User: What surface of the damage-inducible protein DinB does this minibinder cover?

The target sequence is MKTLAAQVITPEDLLKHWQGHRALTRRVIELFPEKDFFEFSIGGMRTFSKMADELLAIAVPGLKGIVTKEVKAFSEEASEKLIFKAQYLEKWDEATAEINKYWEKLSIEDFNENFNLFGQYEFPVIQNILYFIDNEVHHRGQGYVYLRALGIEPPFFWERQ

The starting binder is GRRFTEERAEEFRDLYIEYEELGGRDPDVQGRLARFLEENAQDARESTDPEARRAFFEQSGAMLREAPASQGELRAALLAARRRA

Structure prediction before any mutation:
Amino acid sequence: MKTLAAQVITPEDLLKHWQGHRALTRRVIELFPEKDFFEFSIGGMRTFSKMADELLAIAVPGLKGIVTKEVKAFSEEASEKLIFKAQYLEKWDEATAEINKYWEKLSIEDFNENFNLFGQYEFPVIQNILYFIDNEVHHRGQGYVYLRALGIEPPFFWERQ
Amino acid sequence: GRRFTEERAEEFRDLYIEYEELGGRDPDVQGRLARFLEENAQDARESTDPEARRAFFEQSGAMLREAPASQGELRAALLAARRRA
């Protein structure tokens, strides 16, 4: 007889946690002046626009792959050149909505199953999802440093809605 | 007529950067943006470069949402540029 495992977080609460972080990352994008978003960096690191390109190329394609159980190489879905910061914000909002749509298709059992993310990273789905969140938070932290260097106060870390 | 390509979308971005750096209130830059929109909206609608076309309309849409009523010429140009749908 299989006992029910103790649940640490519900999928609904995990999604709420992730969407709160995404709202904060969106505000960081908003705060960059247009030129600096595309051109400013520190110490040979990437510009924040390039970090945003990576974030957009990972979360939705990764979650779509998990839900559809289709493995695709990372680069197949990162193709559009975005010229304006406003386009990044639009794509971010589209991604927010798509995350909600794909999230509805996950069952609780899916989180413990393995998935070969982008053909390179075979881990339980929960670890893949945590990676999407961790990577975003990591790069948003780099964005905070960039904003501070530009004399711009970044948003309060706990203002996540 | 003239085609709206990535090069023209980059001219739009350069003009927007100037607008933003001057706080969005410089009447000369507002006028130059309004003229750019008026001169390029039809070419953007007809562009065979889907990335440049999308850039034009997504940026002008964002600007319209942010433009204060006191920027009448620019706001009118933004509205006119986006009317075609």

Reply: It covers a patch of loops and adjoining helices, where target residues I83 and F84 offer hydrophobic surface among the charged or polar E34, K35, K81, Q87 and E90. The 85-residue binder meets this patch with its first and third helices. Nothing here comes from an assay: all structures and effects on binding are a model's predictions.

User: Take the start as the reference, meaning the best design so far. What does I to Y at binder position 17 do?

Reply: This design is expected to be a much weaker binder. I17, on the first helix, rests against target E34 and K35. With tyrosine, the model cannot place the binder reliably, perhaps because the larger ring does not fit there.

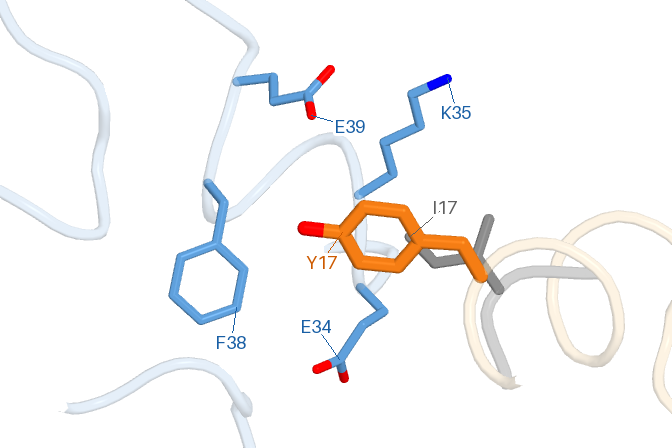
I to Y at position 17, with the old side chain gray, the new one orange, and target E34, K35, F38 and E39 blue. Dashes in these pictures mark polar contacts in a single prediction; only those that persist from model to model count as bonds in the text.

User: What about R to W at position 13?

Reply: A much weaker binder is expected. R13 reaches from the first helix to target F38, I83 and F84, whereas the variant has no dependable bound arrangement. A rigid indole may be unable to follow the surface as the flexible arginine does.

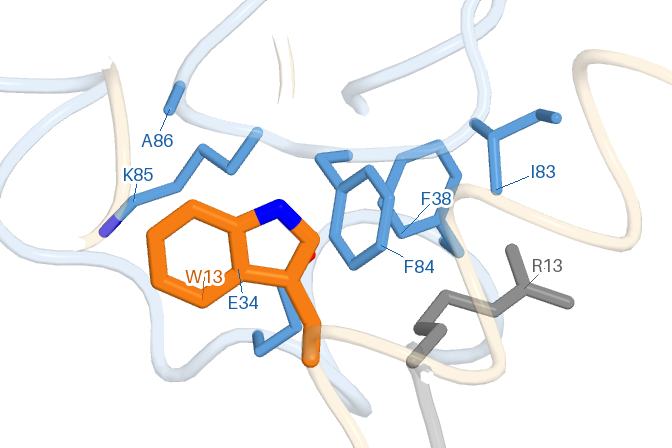
R to W at position 13, laid onto the reference pose near target F38, I83 and F84.

User: And A to M at position 62?

Reply: Predicted binding is about the same, so the reference stays. A62, on the third helix, grazes target A86, and methionine makes fuller contact with it. Meanwhile, target K81 trades binder E6 and E10 for binder E51, with no net benefit apparent.

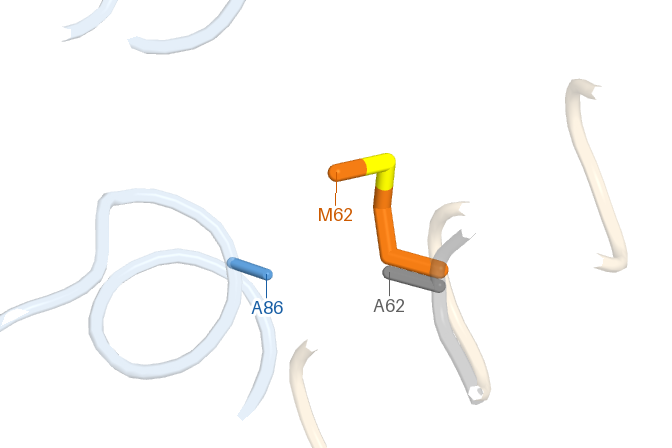
A to M at position 62, beside target A86.

User: Suppose A to Y at position 9 comes with E to Y at position 20?

Reply: The pair is expected to give a far weaker binder. On the first helix, A9 brushes target I83 and F84, while E20 lies against target P33 and hydrogen-bonds to the backbone of target E34. No trustworthy pose emerges with the tyrosines. Crowding at position 9 and loss of that hydrogen bond are both plausible causes.

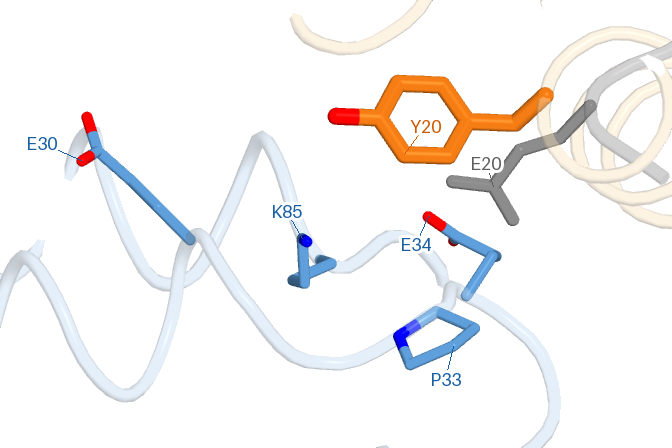
E to Y at position 20, superimposed on the reference pose by target P33 and E34.

User: How about I to K at position 17 with Q to Y at position 59?

Reply: This is expected to be a much weaker binder. It replaces both the isoleucine against target E34 and K35 and the third-helix glutamine against target F84. The binder's placement becomes uncertain, and the effects of the two replacements cannot be separated.

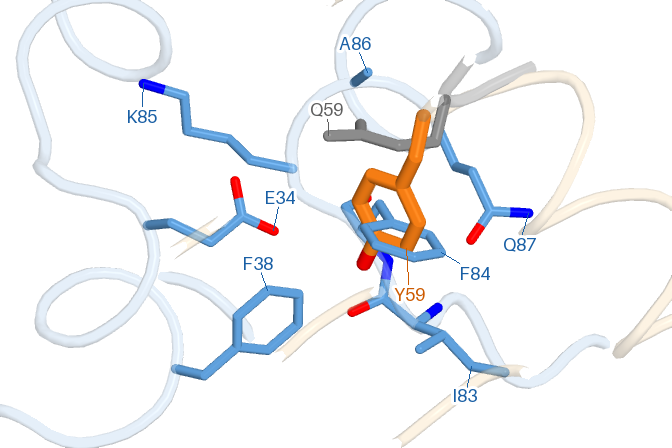
Q to Y at position 59, laid onto the reference pose among target E34, I83, F84 and Q87.

User: What happens with R to E at position 3?

Reply: The design is expected to be a stronger binder, and it becomes the reference. Position 3 lies in a loop, where neither side chain keeps hold of the target. Binder E6 and E10 also lose their salt bridges to target K81, so the contacts do not explain the gain.

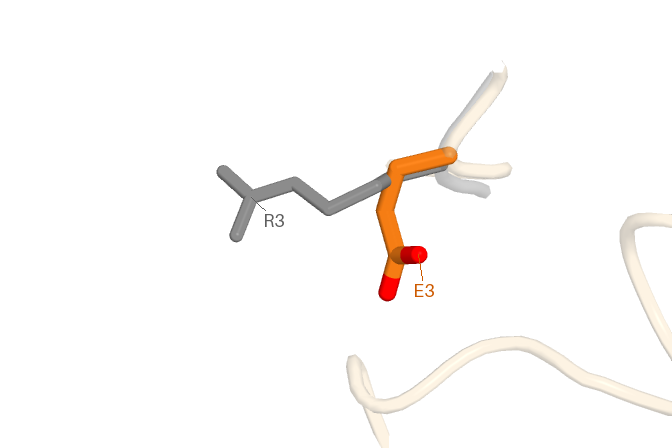
R to E at position 3, with no target residue near enough to draw.

User: With E3 carried forward, what does E to L at position 21 do?

Reply: It is expected to make a weaker binder. E21, on the first helix, only skims target K35, and leucine has no lasting contact. Losing a negative charge near that lysine may remove a loose attraction.

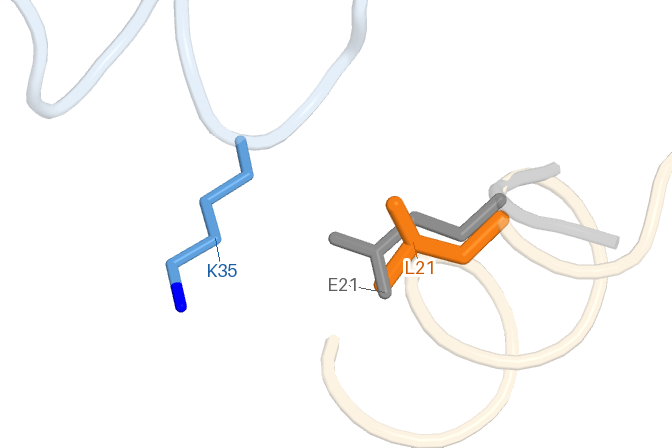
E to L at position 21, near target K35.

User: And E to Q at position 51 together with Q to Y at position 59?

Reply: The expectation is a far weaker binder. In the reference, these third-helix residues touch target K81 and F84 respectively, but the variant cannot be positioned with confidence. Both designs containing Y59 fare badly, which casts suspicion on the tyrosine, though neither isolates it.

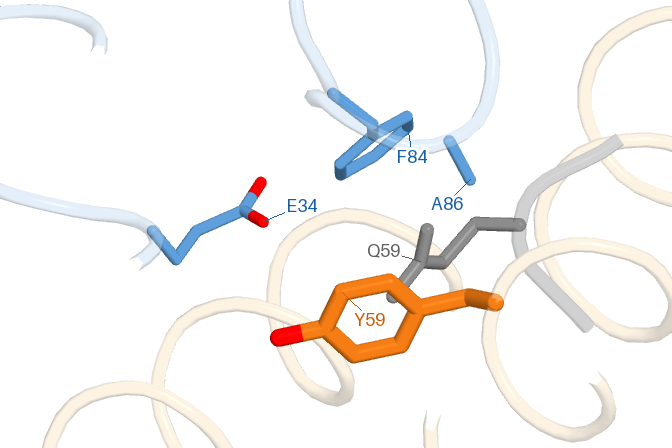
Q to Y at position 59, with target E34, F84 and A86.

User: What of R to V at position 13 plus E to Q at position 21?

Reply: This design is expected to be a much weaker binder, and its pose is unresolved. Valine is short and a poor helix former, so it may not reproduce the contact of binder R13 with target I83 and F84. Glutamine also removes the charge near target K35, and either replacement could contribute.

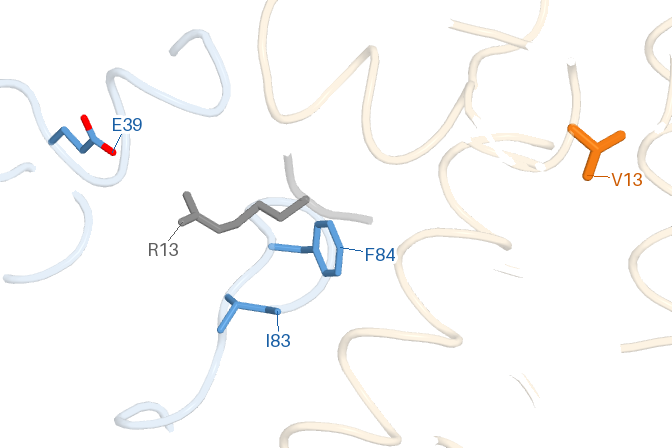
R to V at position 13, overlaid on the reference pose with target E39, I83 and F84.

User: How does A to R at position 62 fare?

Reply: A far weaker binder is expected. Where alanine hardly reaches target A86, arginine presses against it and forms a salt bridge with target E34, but also approaches the positive target K85. Binder A55 loses target I83, and binder E58 loses its packing and hydrogen bond with target Q87. Since methionine is tolerated here, the charge or shape of arginine seems a likelier problem than simply outgrowing alanine.

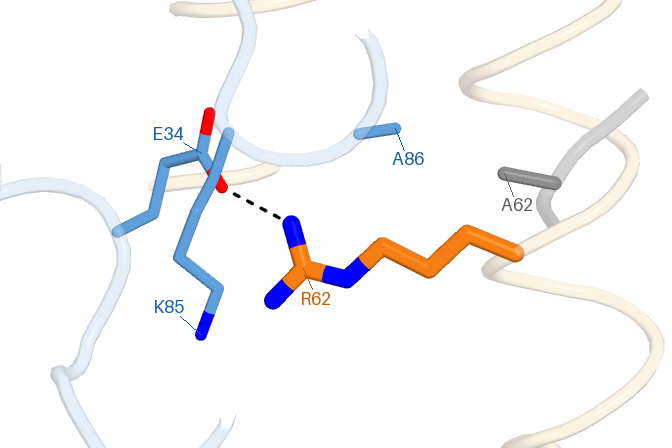
A to R at position 62, among target E34, K85 and A86.

User: What about R to M at position 13?

Reply: It is expected to be a much weaker binder, with no reliable placement. Methionine is flexible and hydrophobic, yet apparently cannot stand in for arginine against target I83 and F84. Taken with tryptophan and valine, this suggests that the site needs arginine's polar tip as well as its reach.

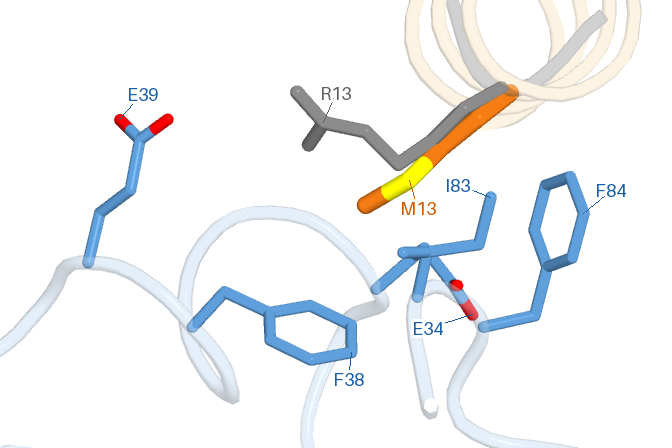
R to M at position 13, with target F38, E39, I83 and F84.

User: Consider E to N at position 46 with E to H at position 51.

Reply: Together they are expected to make a stronger binder, and both pass into the reference. Position 46, on the second helix, has no persistent target contact before or after. Binder H51 lies against target K81, as the glutamate does. The pair removes negative charge, but the contacts reveal neither why it helps nor which replacement matters.

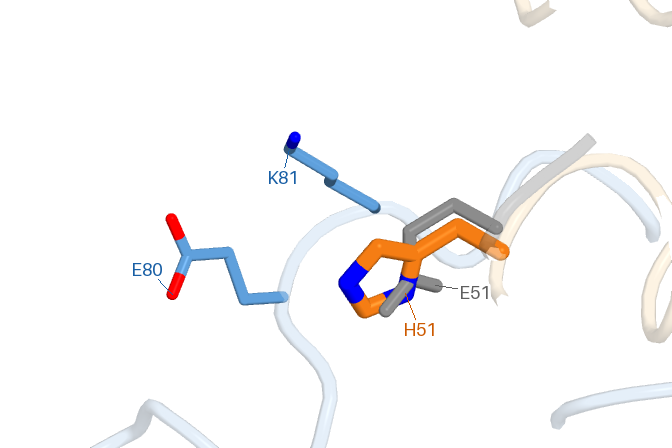
E to H at position 51, beside target E80 and K81.

User: From that reference, what does E to V at position 58 do?

Reply: It is expected to be about as strong a binder, so E58 stays. This third-helix glutamate touches and hydrogen-bonds to target Q87, while valine sits against target A86, Q87 and E90. Binder E10 and R54 gain salt bridges to target K81 and E90 respectively, and binder H51 moves from target K81 to E80. The new contacts may offset the lost hydrogen bond.

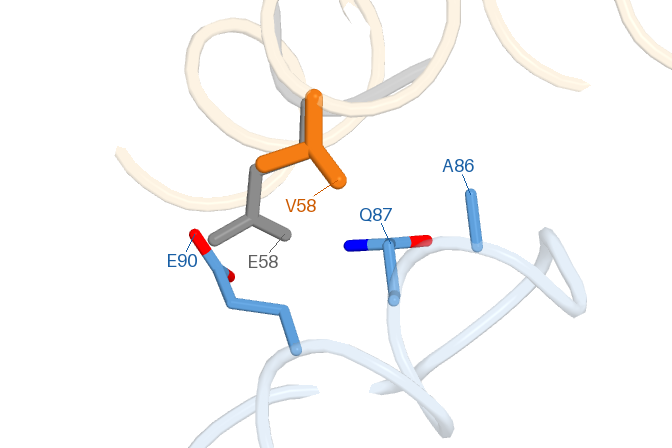
E to V at position 58, with target A86, Q87 and E90.

User: And E to M at position 20?

Reply: That is expected to be a far weaker binder. Binder E20 nestles against target P33 and E34 and hydrogen-bonds to the latter's backbone, despite their like charges. Methionine keeps none of this. Binder E21 gains a salt bridge to target K35 and binder H51 shifts from target K81 to S79, but these apparently cannot make up for the lost anchor.

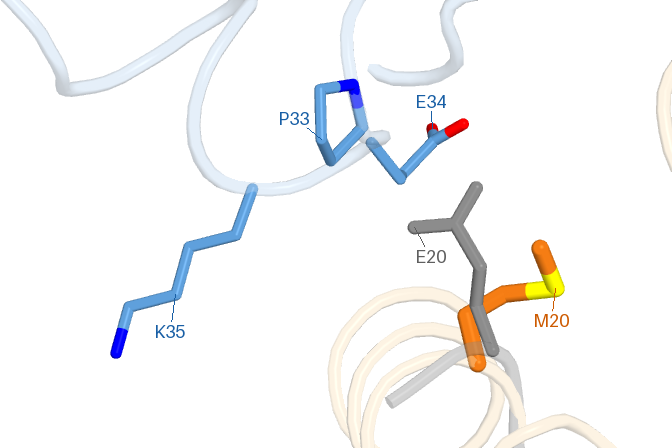
E to M at position 20, near target P33, E34 and K35.

User: What if A to W at position 55 accompanies E to Q at position 58?

Reply: A much weaker binder is the expected result. On the third helix, W55 keeps alanine's contacts with target I83 and F84 and adds a hydrogen bond to the backbone of target K81. Binder Q58 hydrogen-bonds to target E90 as well as Q87. However, binder R13 loses its packing on target I83 and its hydrogen bond to that residue's backbone, and binder E20 stops packing against target E34. The bulky tryptophan may displace the first helix, although it is not examined alone.

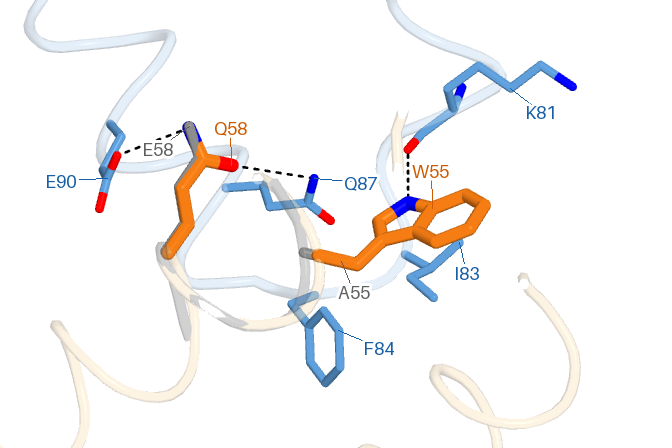
A to W at position 55 and E to Q at position 58, with target K81, I83, F84, Q87 and E90.

User: How about F to P at position 12?

Reply: This design is expected to be a much weaker binder. Binder F12 leans on target F84, and with proline the model finds no convincing complex. Proline removes the aromatic ring and lacks the backbone NH that a helix uses, so it probably also distorts the first helix.

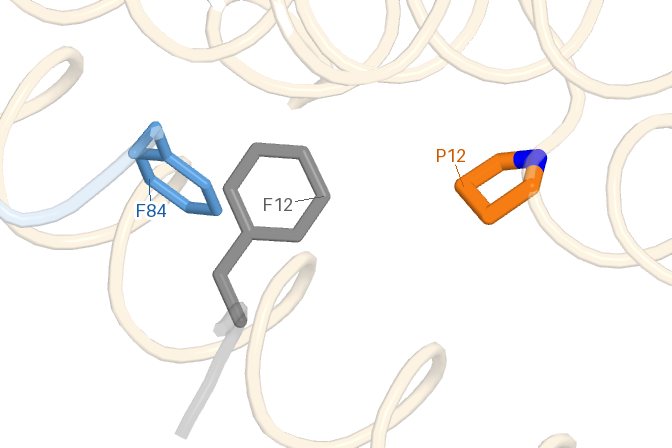
F to P at position 12, laid onto the reference pose beside target F84.

User: What does E to M at position 6 do?

Reply: A stronger binder is expected, and M6 joins the reference. E6, on the first helix, makes only glancing contact with target K81, whereas methionine settles against target I83. Its flexible, nonpolar side chain plausibly extends the binder's coverage of that hydrophobic spot.

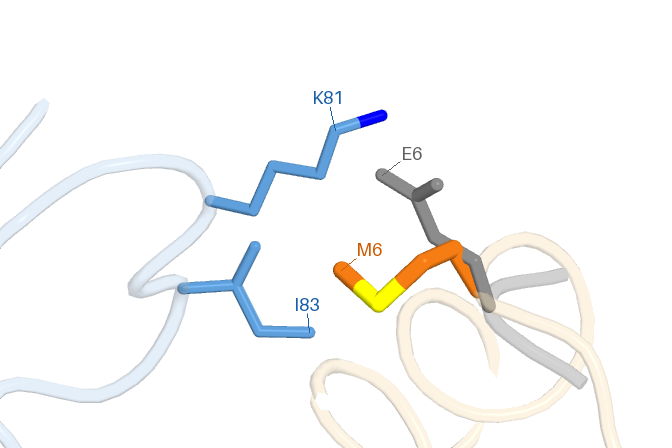
E to M at position 6, with target K81 and I83.

User: And A to G at position 9 with Y to R at position 16?

Reply: The combination is expected to be a far weaker binder. On the first helix, A9 lightly touches target I83 and F84, and Y16 lies against target E34. Arginine could in principle pair with that glutamate, but no credible pose results. Glycine may loosen the helix, or the tyrosine ring may be missed.

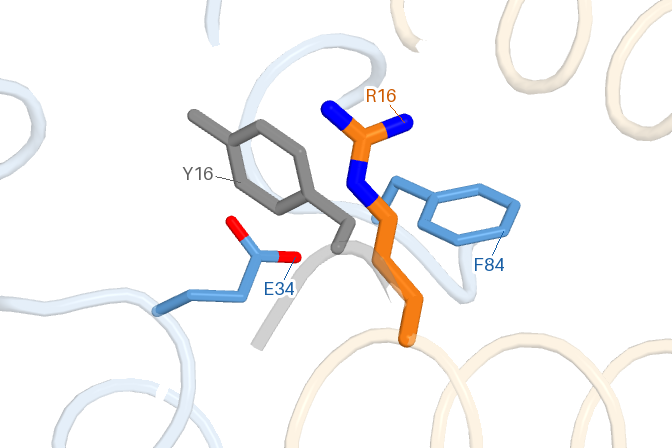
Y to R at position 16, near target E34 and F84.

User: Which design is best overall?

Reply: It is the one carrying R to E at position 3, E to M at position 6, E to N at position 46 and E to H at position 51. It is expected to be a much stronger binder than the start, and its interface is predicted with confidence.

Its sequence is GREFTMERAEEFRDLYIEYEELGGRDPDVQGRLARFLEENAQDARNSTDPHARRAFFEQSGAMLREAPASQGELRAALLAARRRA

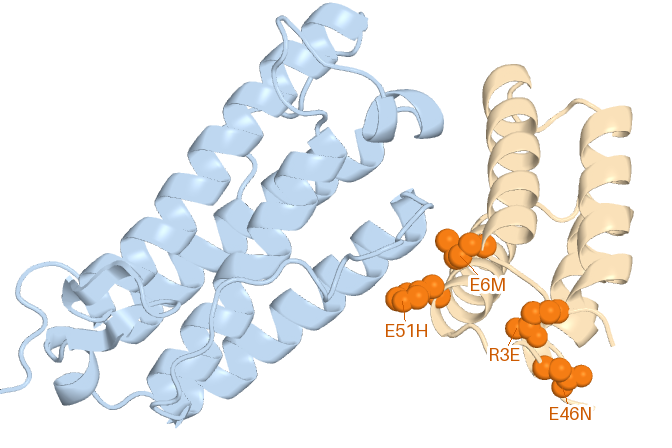
The whole final complex, with the target pale blue, the binder pale orange and the side chains that differ from the start as orange spheres.

User: So what does this target want from a binder?

Reply: The predictions favor an intact first helix spanning two neighboring areas. At target I83 and F84, they favor arginine at binder position 13, a nonpolar methionine at 6 and retention of F12, supported by A55 and Q59 on the third helix. At target P33, E34 and K35, they favor a glutamate at binder position 20 that accepts a backbone hydrogen bond, a compact hydrophobic residue at 17 and a negative charge at 21. Keeping the binder's small A9 and A55, aromatic Y16 and polar Q59 looks prudent, though that evidence comes from paired replacements.

Binder E3 and the pair of N46 and H51 are favored for reasons the contacts leave open, while valine at 58 and methionine at 62 are tolerated. The predictions argue against proline in the first helix, large rings at 13 or 17, arginine at 62, and added contacts that come at the expense of the binder's existing hold on target I83 and E34.